# Nanobody substitutions against a DUF1573 protein

The target is a DUF1573 domain-containing protein from Bacteroidota.

Target sequence: MKKIIFFFLIAAFLCACENKLQPESKVSNALEVSQKTMSPEDYPVMTFAETNFDFGKIKQGDVVTHIFKFTNTGKTPLIIQGATGSCGCTVPETPKDPVSPGASSQIKVVFNSAGKEHRQSKTVTVVANTNPAETKIGITADVEIPAPAKR

Starting nanobody, numbered sequentially along the chain: QVQLVESGGGLAKPGGSLRLSCVATGTGFRLVAMGWYRQAPGKDRELVAEILSGGRTNYADSVKGRFTISRDDAKNAVYLQMSDLKSEDTAVYYCDIEVIWPIGGGIYFESYWGQGTRVTVSS

Co-folded model of the target and the binder:
Amino acid sequence: MKKIIFFFLIAAFLCACENKLQPESKVSNALEVSQKTMSPEDYPVMTFAETNFDFGKIKQGDVVTHIFKFTNTGKTPLIIQGATGSCGCTVPETPKDPVSPGASSQIKVVFNSAGKEHRQSKTVTVVANTNPAETKIGITADVEIPAPAKR
Amino acid sequence: QVQLVESGGGLAKPGGSLRLSCVATGTGFRLVAMGWYRQAPGKDRELVAEILSGGRTNYADSVKGRFTISRDDAKNAVYLQMSDLKSEDTAVYYCDIEVIWPIGGGIYFESYWGQGTRVTVSS
């Protein structure tokens, strides 16, 4: 009965794209049983040693790098799915390199300051199978302009 | 590789309007932020307006209420609608975009500048 409705549903809405969105992803099934009985301990936990890093003063044109280390402090494997939002950043070691409970991994952030000046702030949104799914990390820098530009 | 094509500058009278356009070409990157800077003769380059990937905008105080920035992600374009133009708006206007590139184990932030388009406001 209910699963047949699934077929019906597709036809009835005619919405080709039911989704991303669809209604109910909330019904995608078997597991839906209640599954969705996801308690907090069912999720991995991405724990960063630091979520923000300040490069301080750098010269315009410098390319600076920081590595954000994190540990999965949860009890289930952590899978980085990429970055979302308008940024859409994808971390290349995603999804086939799960981070086991208790294990650590890292995310490299590189900032090329050419063409930038003064205070800069860059945010990276990491998307994973955590709850919440998004974790934000970021860098800051003060980009010094070459003095003679006073032209 | 990313290249920027700017257009829409020119001569205007005080109180007039112009619309600047900037289109980014290339593949393999994601747009993070887009903006307009300007440099008048003998002055430092200053931010005019920027628009972030989430749609949040920032404007210089001198242009608030007169200029509007917008973006079209399908065209990789940013626009600056300039209204109520004043002589002090005379400058070369530069499109700036910030992108990210995926790299092994992370991401790389990089910015690109247009060649500049001149706006002259004179009576």

Every structure and binding change we discuss is a computational prediction, not an experimental observation.

## Design 1: G54K/Y108F

We begin with the starting nanobody as our baseline. Its G54, in CDR2, grazes target S86, while Y108, in CDR3, rests against target V110 and N112 and hydrogen-bonds to the latter.

Predicted binding is much weaker, and no reliable pose emerges. Phenylalanine lacks the hydroxyl that could supply that hydrogen bond, but the new lysine may be just as responsible.

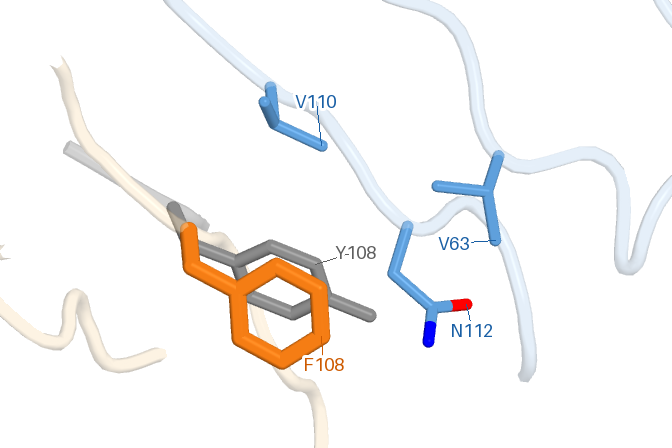
Y108F laid onto the baseline pose near target V63, V110 and N112, with the old side chain gray, the new one orange and target residues blue. Only one of the repeated predictions is pictured each time, with dashes for its possible hydrogen bonds; a bond that most other predictions lack is treated as absent in the text.

## Design 2: G104A/G106I

Here we replace two CDR3 glycines. Both brush target K108, with G104 also near target E93 and G106 near target V91.

The pair is expected to reduce affinity sharply, leaving the binder's placement uncertain. Glycine fits tight spaces and unusual backbone angles, so either side chain might disturb the loop.

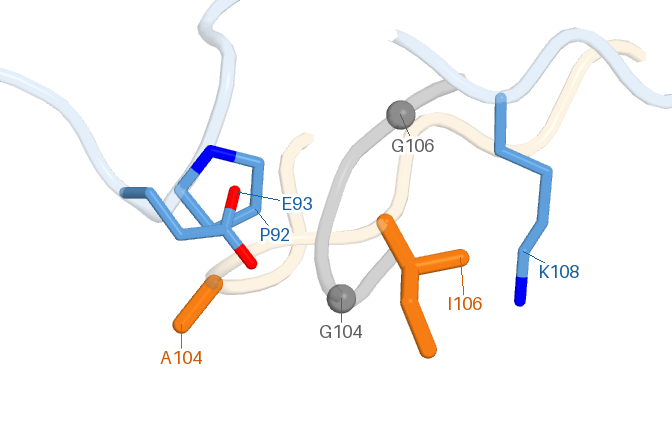
G104A/G106I laid onto the baseline pose near target P92, E93 and K108.

## Design 3: I100T/I103W

Now consider two CDR3 isoleucines: I100 lies against target C89, and I103 against target V110.

This is expected to be a far weaker binder, with no dependable pose. Threonine offers less nonpolar surface and tryptophan needs more room, though we cannot tell which matters.

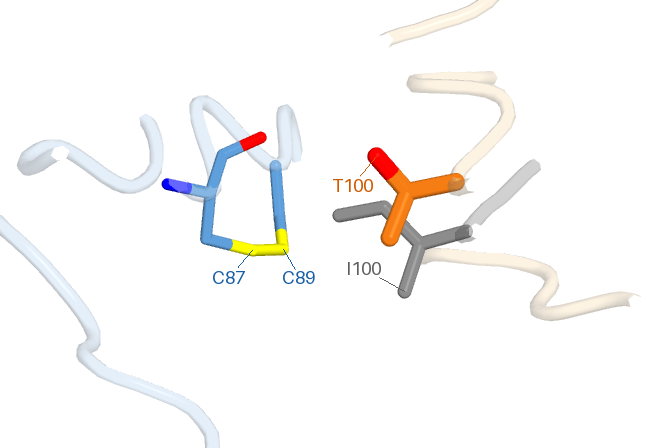
I100T laid onto the baseline pose beside target C87 and C89.

## Design 4: I103L/S111W

Again we change I103, the binder's contact with target V110. Farther along CDR3, S111 touches and hydrogen-bonds to target K116.

These substitutions are predicted to impair binding severely, and the complex is unresolved. Leucine branches differently from isoleucine, while tryptophan replaces a small hydroxyl with a large ring. Either could spoil the fit.

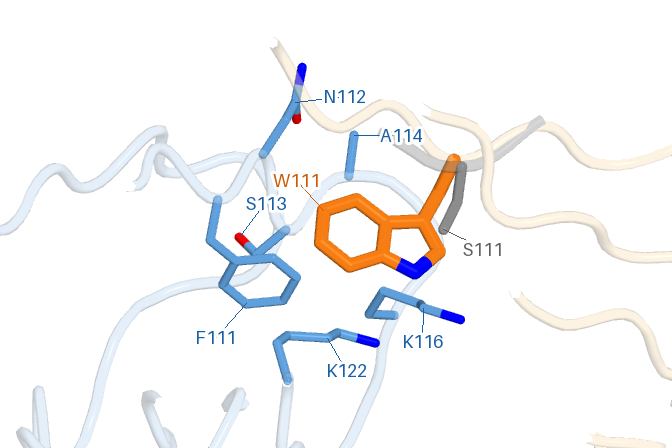
S111W laid onto the baseline pose near target N112, A114, K116 and K122.

## Design 5: G54P/G104K

Binder G54 sits at the edge of the interface by target S86, and binder G104 lightly contacts target E93 and K108.

Predicted binding is stronger, so G54P/G104K becomes our baseline. P54 makes no steady target contact, K104 only skims target K108, and binder I100 gains contact with target T84. Those contacts explain little. Proline might stiffen CDR2, or lysine might be drawn toward the acidic target E93, but no salt bridge appears and neither substitution is tested alone.

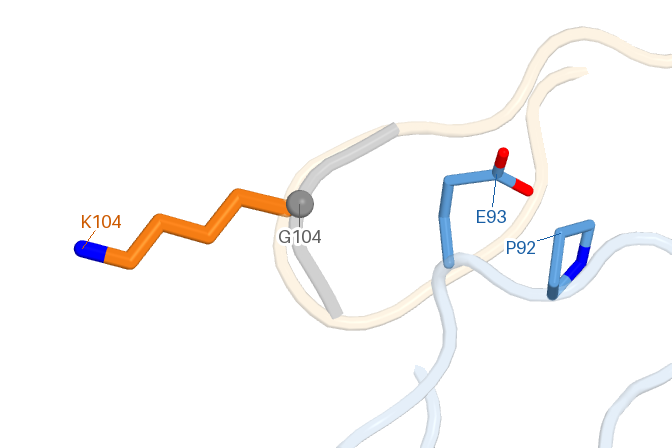
G104K shown with target P92 and E93.

## Design 6: F109W

Binder F109, in CDR3, nestles among target G85, V109, F111, K122 and V124. Its backbone hydrogen-bonds to those of target V110 and N112.

Tryptophan here is expected to reduce affinity. It keeps the backbone bonds and reaches target T123, but loses target V109, and the pose shifts. Binder E110 gains contact with target N112. The likely lesson is that this largely nonpolar site fits phenylalanine and takes a bigger ring only by displacing the binder.

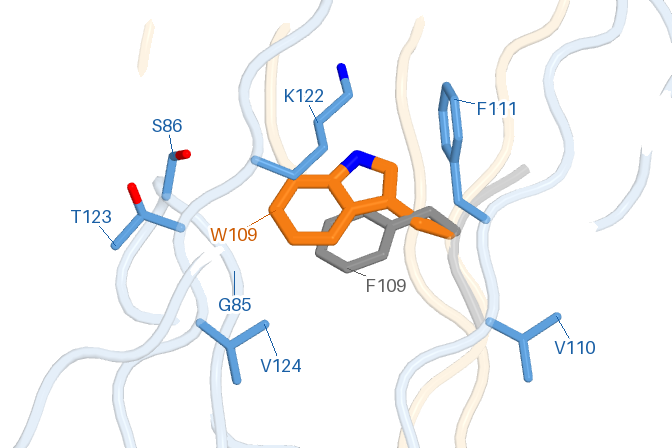
F109W among target G85, F111, K122, T123 and V124.

## Design 7: P102L/G106Y

In CDR3, P102 leans on target V91 and E93, while G106 just reaches target I107 and K108.

We get a much weaker predicted binder, without a trustworthy pose. Proline and glycine both shape backbones in distinctive ways, so replacing either could alter the loop, and tyrosine may also crowd the target.

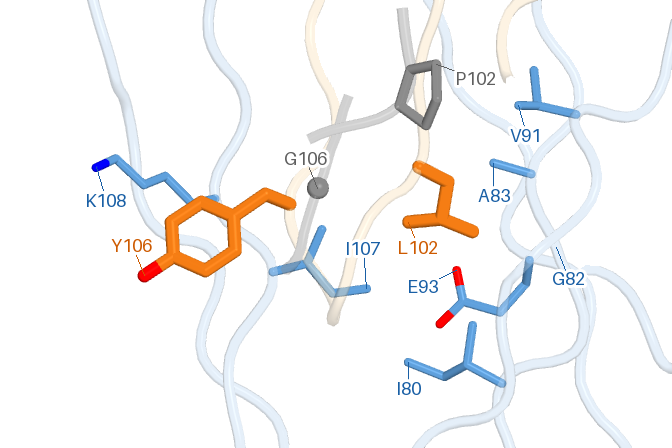
P102L/G106Y near target V91, E93, I107 and K108.

## Design 8: D96E

Binder D96, at the base of CDR3, forms a salt bridge with target K116. Glutamate carries the same charge on a longer side chain.

Predicted binding is essentially unchanged, and we keep the baseline. The salt bridge survives, although binder S111 loses its hydrogen bond to target K116 and binder F109 loses contact with target G85. The flexible lysine can apparently pair with either acid.

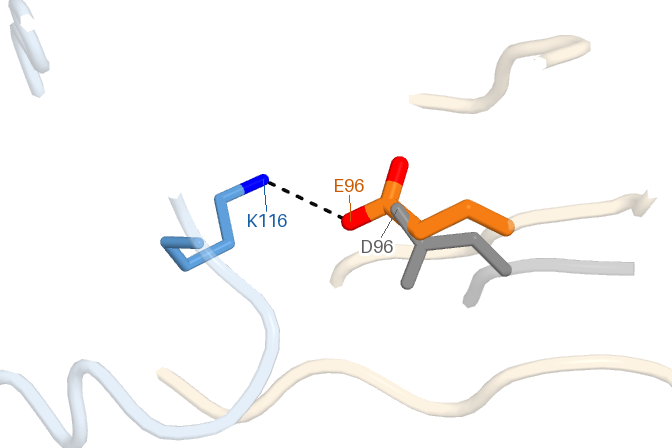
D96E beside target K116.

## Design 9: Y108G

This substitution removes the binder side chain that covers target V110 and N112 and hydrogen-bonds to N112.

It is predicted to impair binding greatly. G108 retains only a faint touch on target V110. Binder E110 picks up target N112, but binder I100 and F109 lose target T84 and G85, respectively. Tyrosine evidently contributes much, probably through its ring and hydroxyl, and glycine may also loosen the backbone.

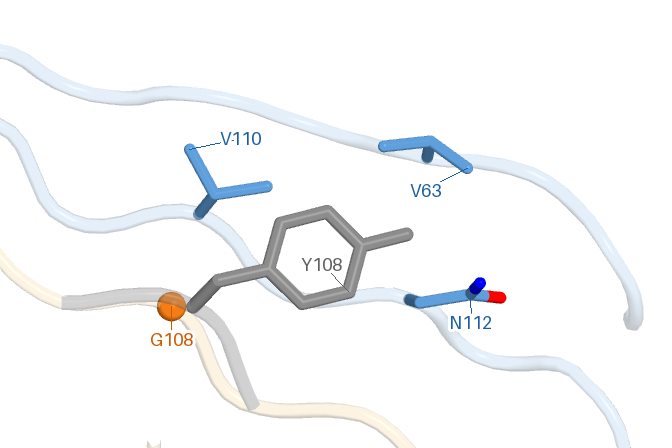
Y108G with target V63, V110 and N112.

## Design 10: P102G/I107R

Binder P102 contacts target V91 and E93. Binder I107, also in CDR3, lies against target V124 and pairs its backbone with target K108 and V110, like a strand joining a sheet.

Predicted binding is far weaker, with no settled pose. Arginine would bring charge to a nonpolar patch, and glycine would remove proline's rigidity. Both are plausible causes.

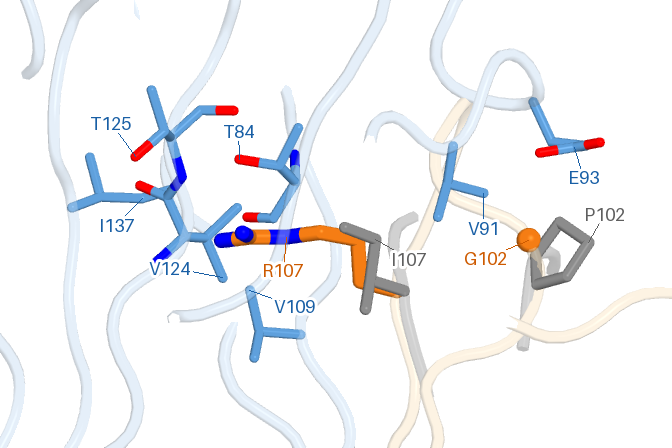
P102G/I107R laid onto the baseline pose near target V91, E93, V109 and V124.

## Design 11: G106V

Now we change only binder G106, which makes slight contact with target I107 and K108.

Valine is expected to reduce affinity drastically, and the binder cannot be placed with confidence. Isoleucine and tyrosine here accompanied similar outcomes, but this design isolates the position. G106 lies between binder G105 and I107, both backbone-bonded to the target, so the pairing probably needs glycine's small size or conformational freedom.

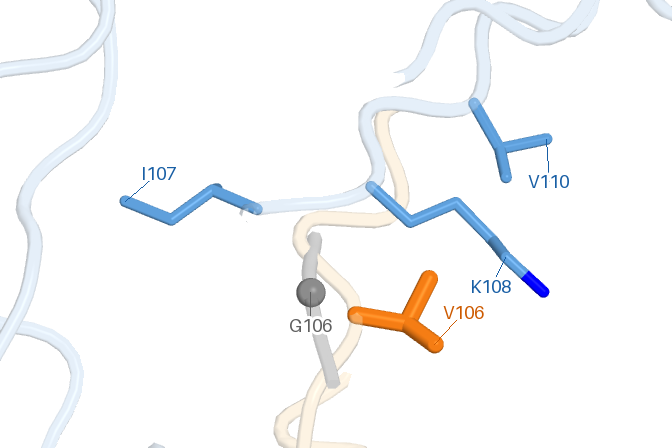
G106V near target I107, K108 and V110.

## Design 12: I100Y/I107Y

In our baseline, I100 sits against target T84 and V91. Binder I107 contacts target V124 and backbone-bonds to target K108 and V110.

The two tyrosines are predicted to impair binding heavily, and no convincing pose remains. These sites may favor compact nonpolar side chains, which would fit the earlier threonine and arginine designs too. Each of those tests, however, includes a second substitution.

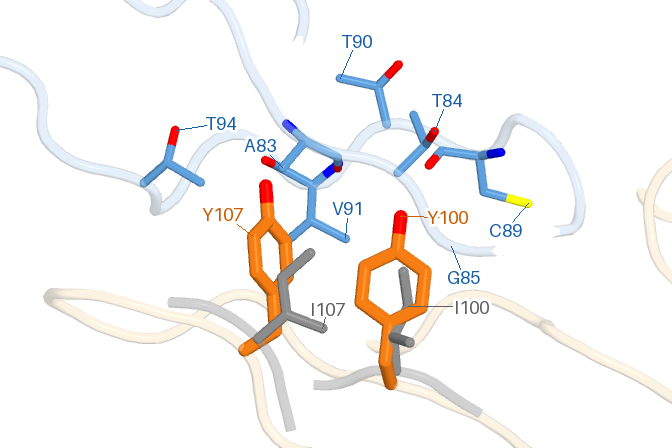
I100Y/I107Y laid onto the baseline pose near target T84, G85, C89 and V91.

## Design 13: L31V/S111W

Binder L31, in CDR1, grazes target C87 and C89, and binder S111 hydrogen-bonds to target K116.

This design is expected to be a weaker binder. V31 keeps the same light contacts. W111 lies against target G115 and K116, but the hydrogen bond is gone, as is the salt bridge from binder D96 to target K116. The ring may disrupt the polar contacts around that lysine, though we cannot exclude an effect of L31V.

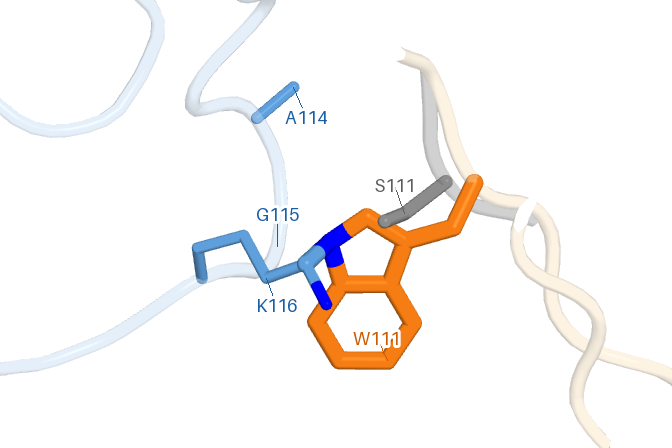
S111W beside target A114, G115 and K116.

## Design 14: V32Y

Binder V32, in CDR1, rests against target S86.

Tyrosine is expected to enhance affinity, and we carry V32Y into the baseline. Y32 spans target G85, S86 and K122. Its backbone hydrogen-bonds to target S86, and its side chain to the backbone of target T123. Binder L52 also gains a backbone hydrogen bond to target S86.

Some contacts go: binder I100, I103 and F109 lose target T84, K108 and G85, respectively. The tyrosine seems to outweigh these losses by filling space that valine cannot reach and placing a hydroxyl by a backbone partner.

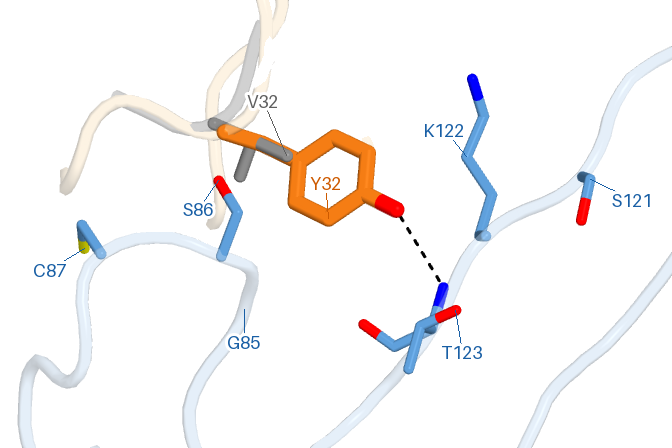
V32Y among target G85, S86, K122 and T123.

## Design 15: R30Q/I103R

Binder R30, in CDR1, lies against target C89, and binder I103 against target V110.

Predicted binding is much weaker. Q30 touches target C87 and hydrogen-bonds to the backbone of target G85. R103 leaves target V110 and merely brushes target E93. Binder G105 loses its backbone bond to target K108, and binder Y108 loses its packing and hydrogen bond with target N112. Those CDR3 losses suggest that I103 helps seat the loop, although R30Q may contribute.

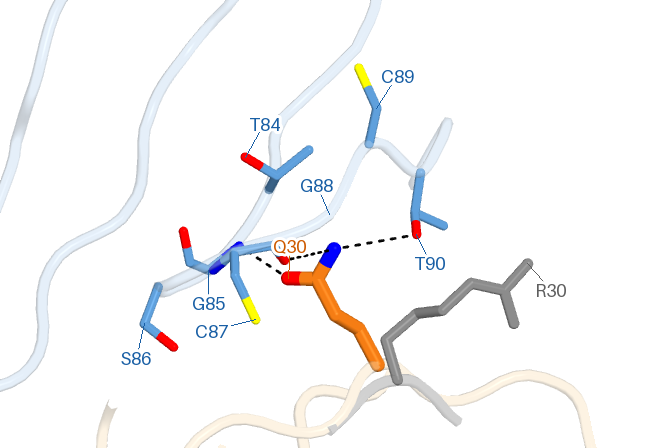
R30Q near target G85, C87 and C89.

## What the predictions favor

Our best design is design 14, V32Y/G54P/G104K. It has a confidently modelled interface and is predicted to bind more strongly than the starting nanobody.

Final sequence: QVQLVESGGGLAKPGGSLRLSCVATGTGFRLYAMGWYRQAPGKDRELVAEILSPGRTNYADSVKGRFTISRDDAKNAVYLQMSDLKSEDTAVYYCDIEVIWPIKGGIYFESYWGQGTRVTVSS

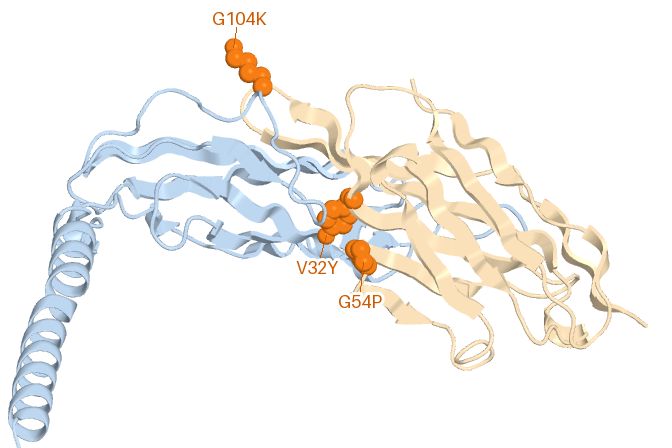
The final complex, with the target pale blue, the binder pale orange and side chains that differ from the start as orange spheres.

The predictions favor a CDR3 that runs along the target's strand, with binder G105, I107 and F109 backbone-bonded to target K108, V110 and N112. Within that stretch, keep glycine at 106, tyrosine at 108 over target V110 and N112, and phenylalanine at 109 against target V109, F111, K122 and V124. Paired substitutions suggest, less firmly, keeping binder P102 and the isoleucines at 100, 103 and 107.

Around this core, the target's lysines suit acidic partners. Binder position 96 can be aspartate or glutamate for target K116, and binder E98 bridges target K116 and K122. Added bulk is favored at binder position 32, where tyrosine links target S86 and T123. Binder P54 and K104 are supported only as a pair.

Avoid adding a branched side chain at binder position 106, stripping the one at 108 or enlarging the ring at 109. Be wary, too, of tryptophan at 111 and of charge on the binder's nonpolar contacts at 103 and 107.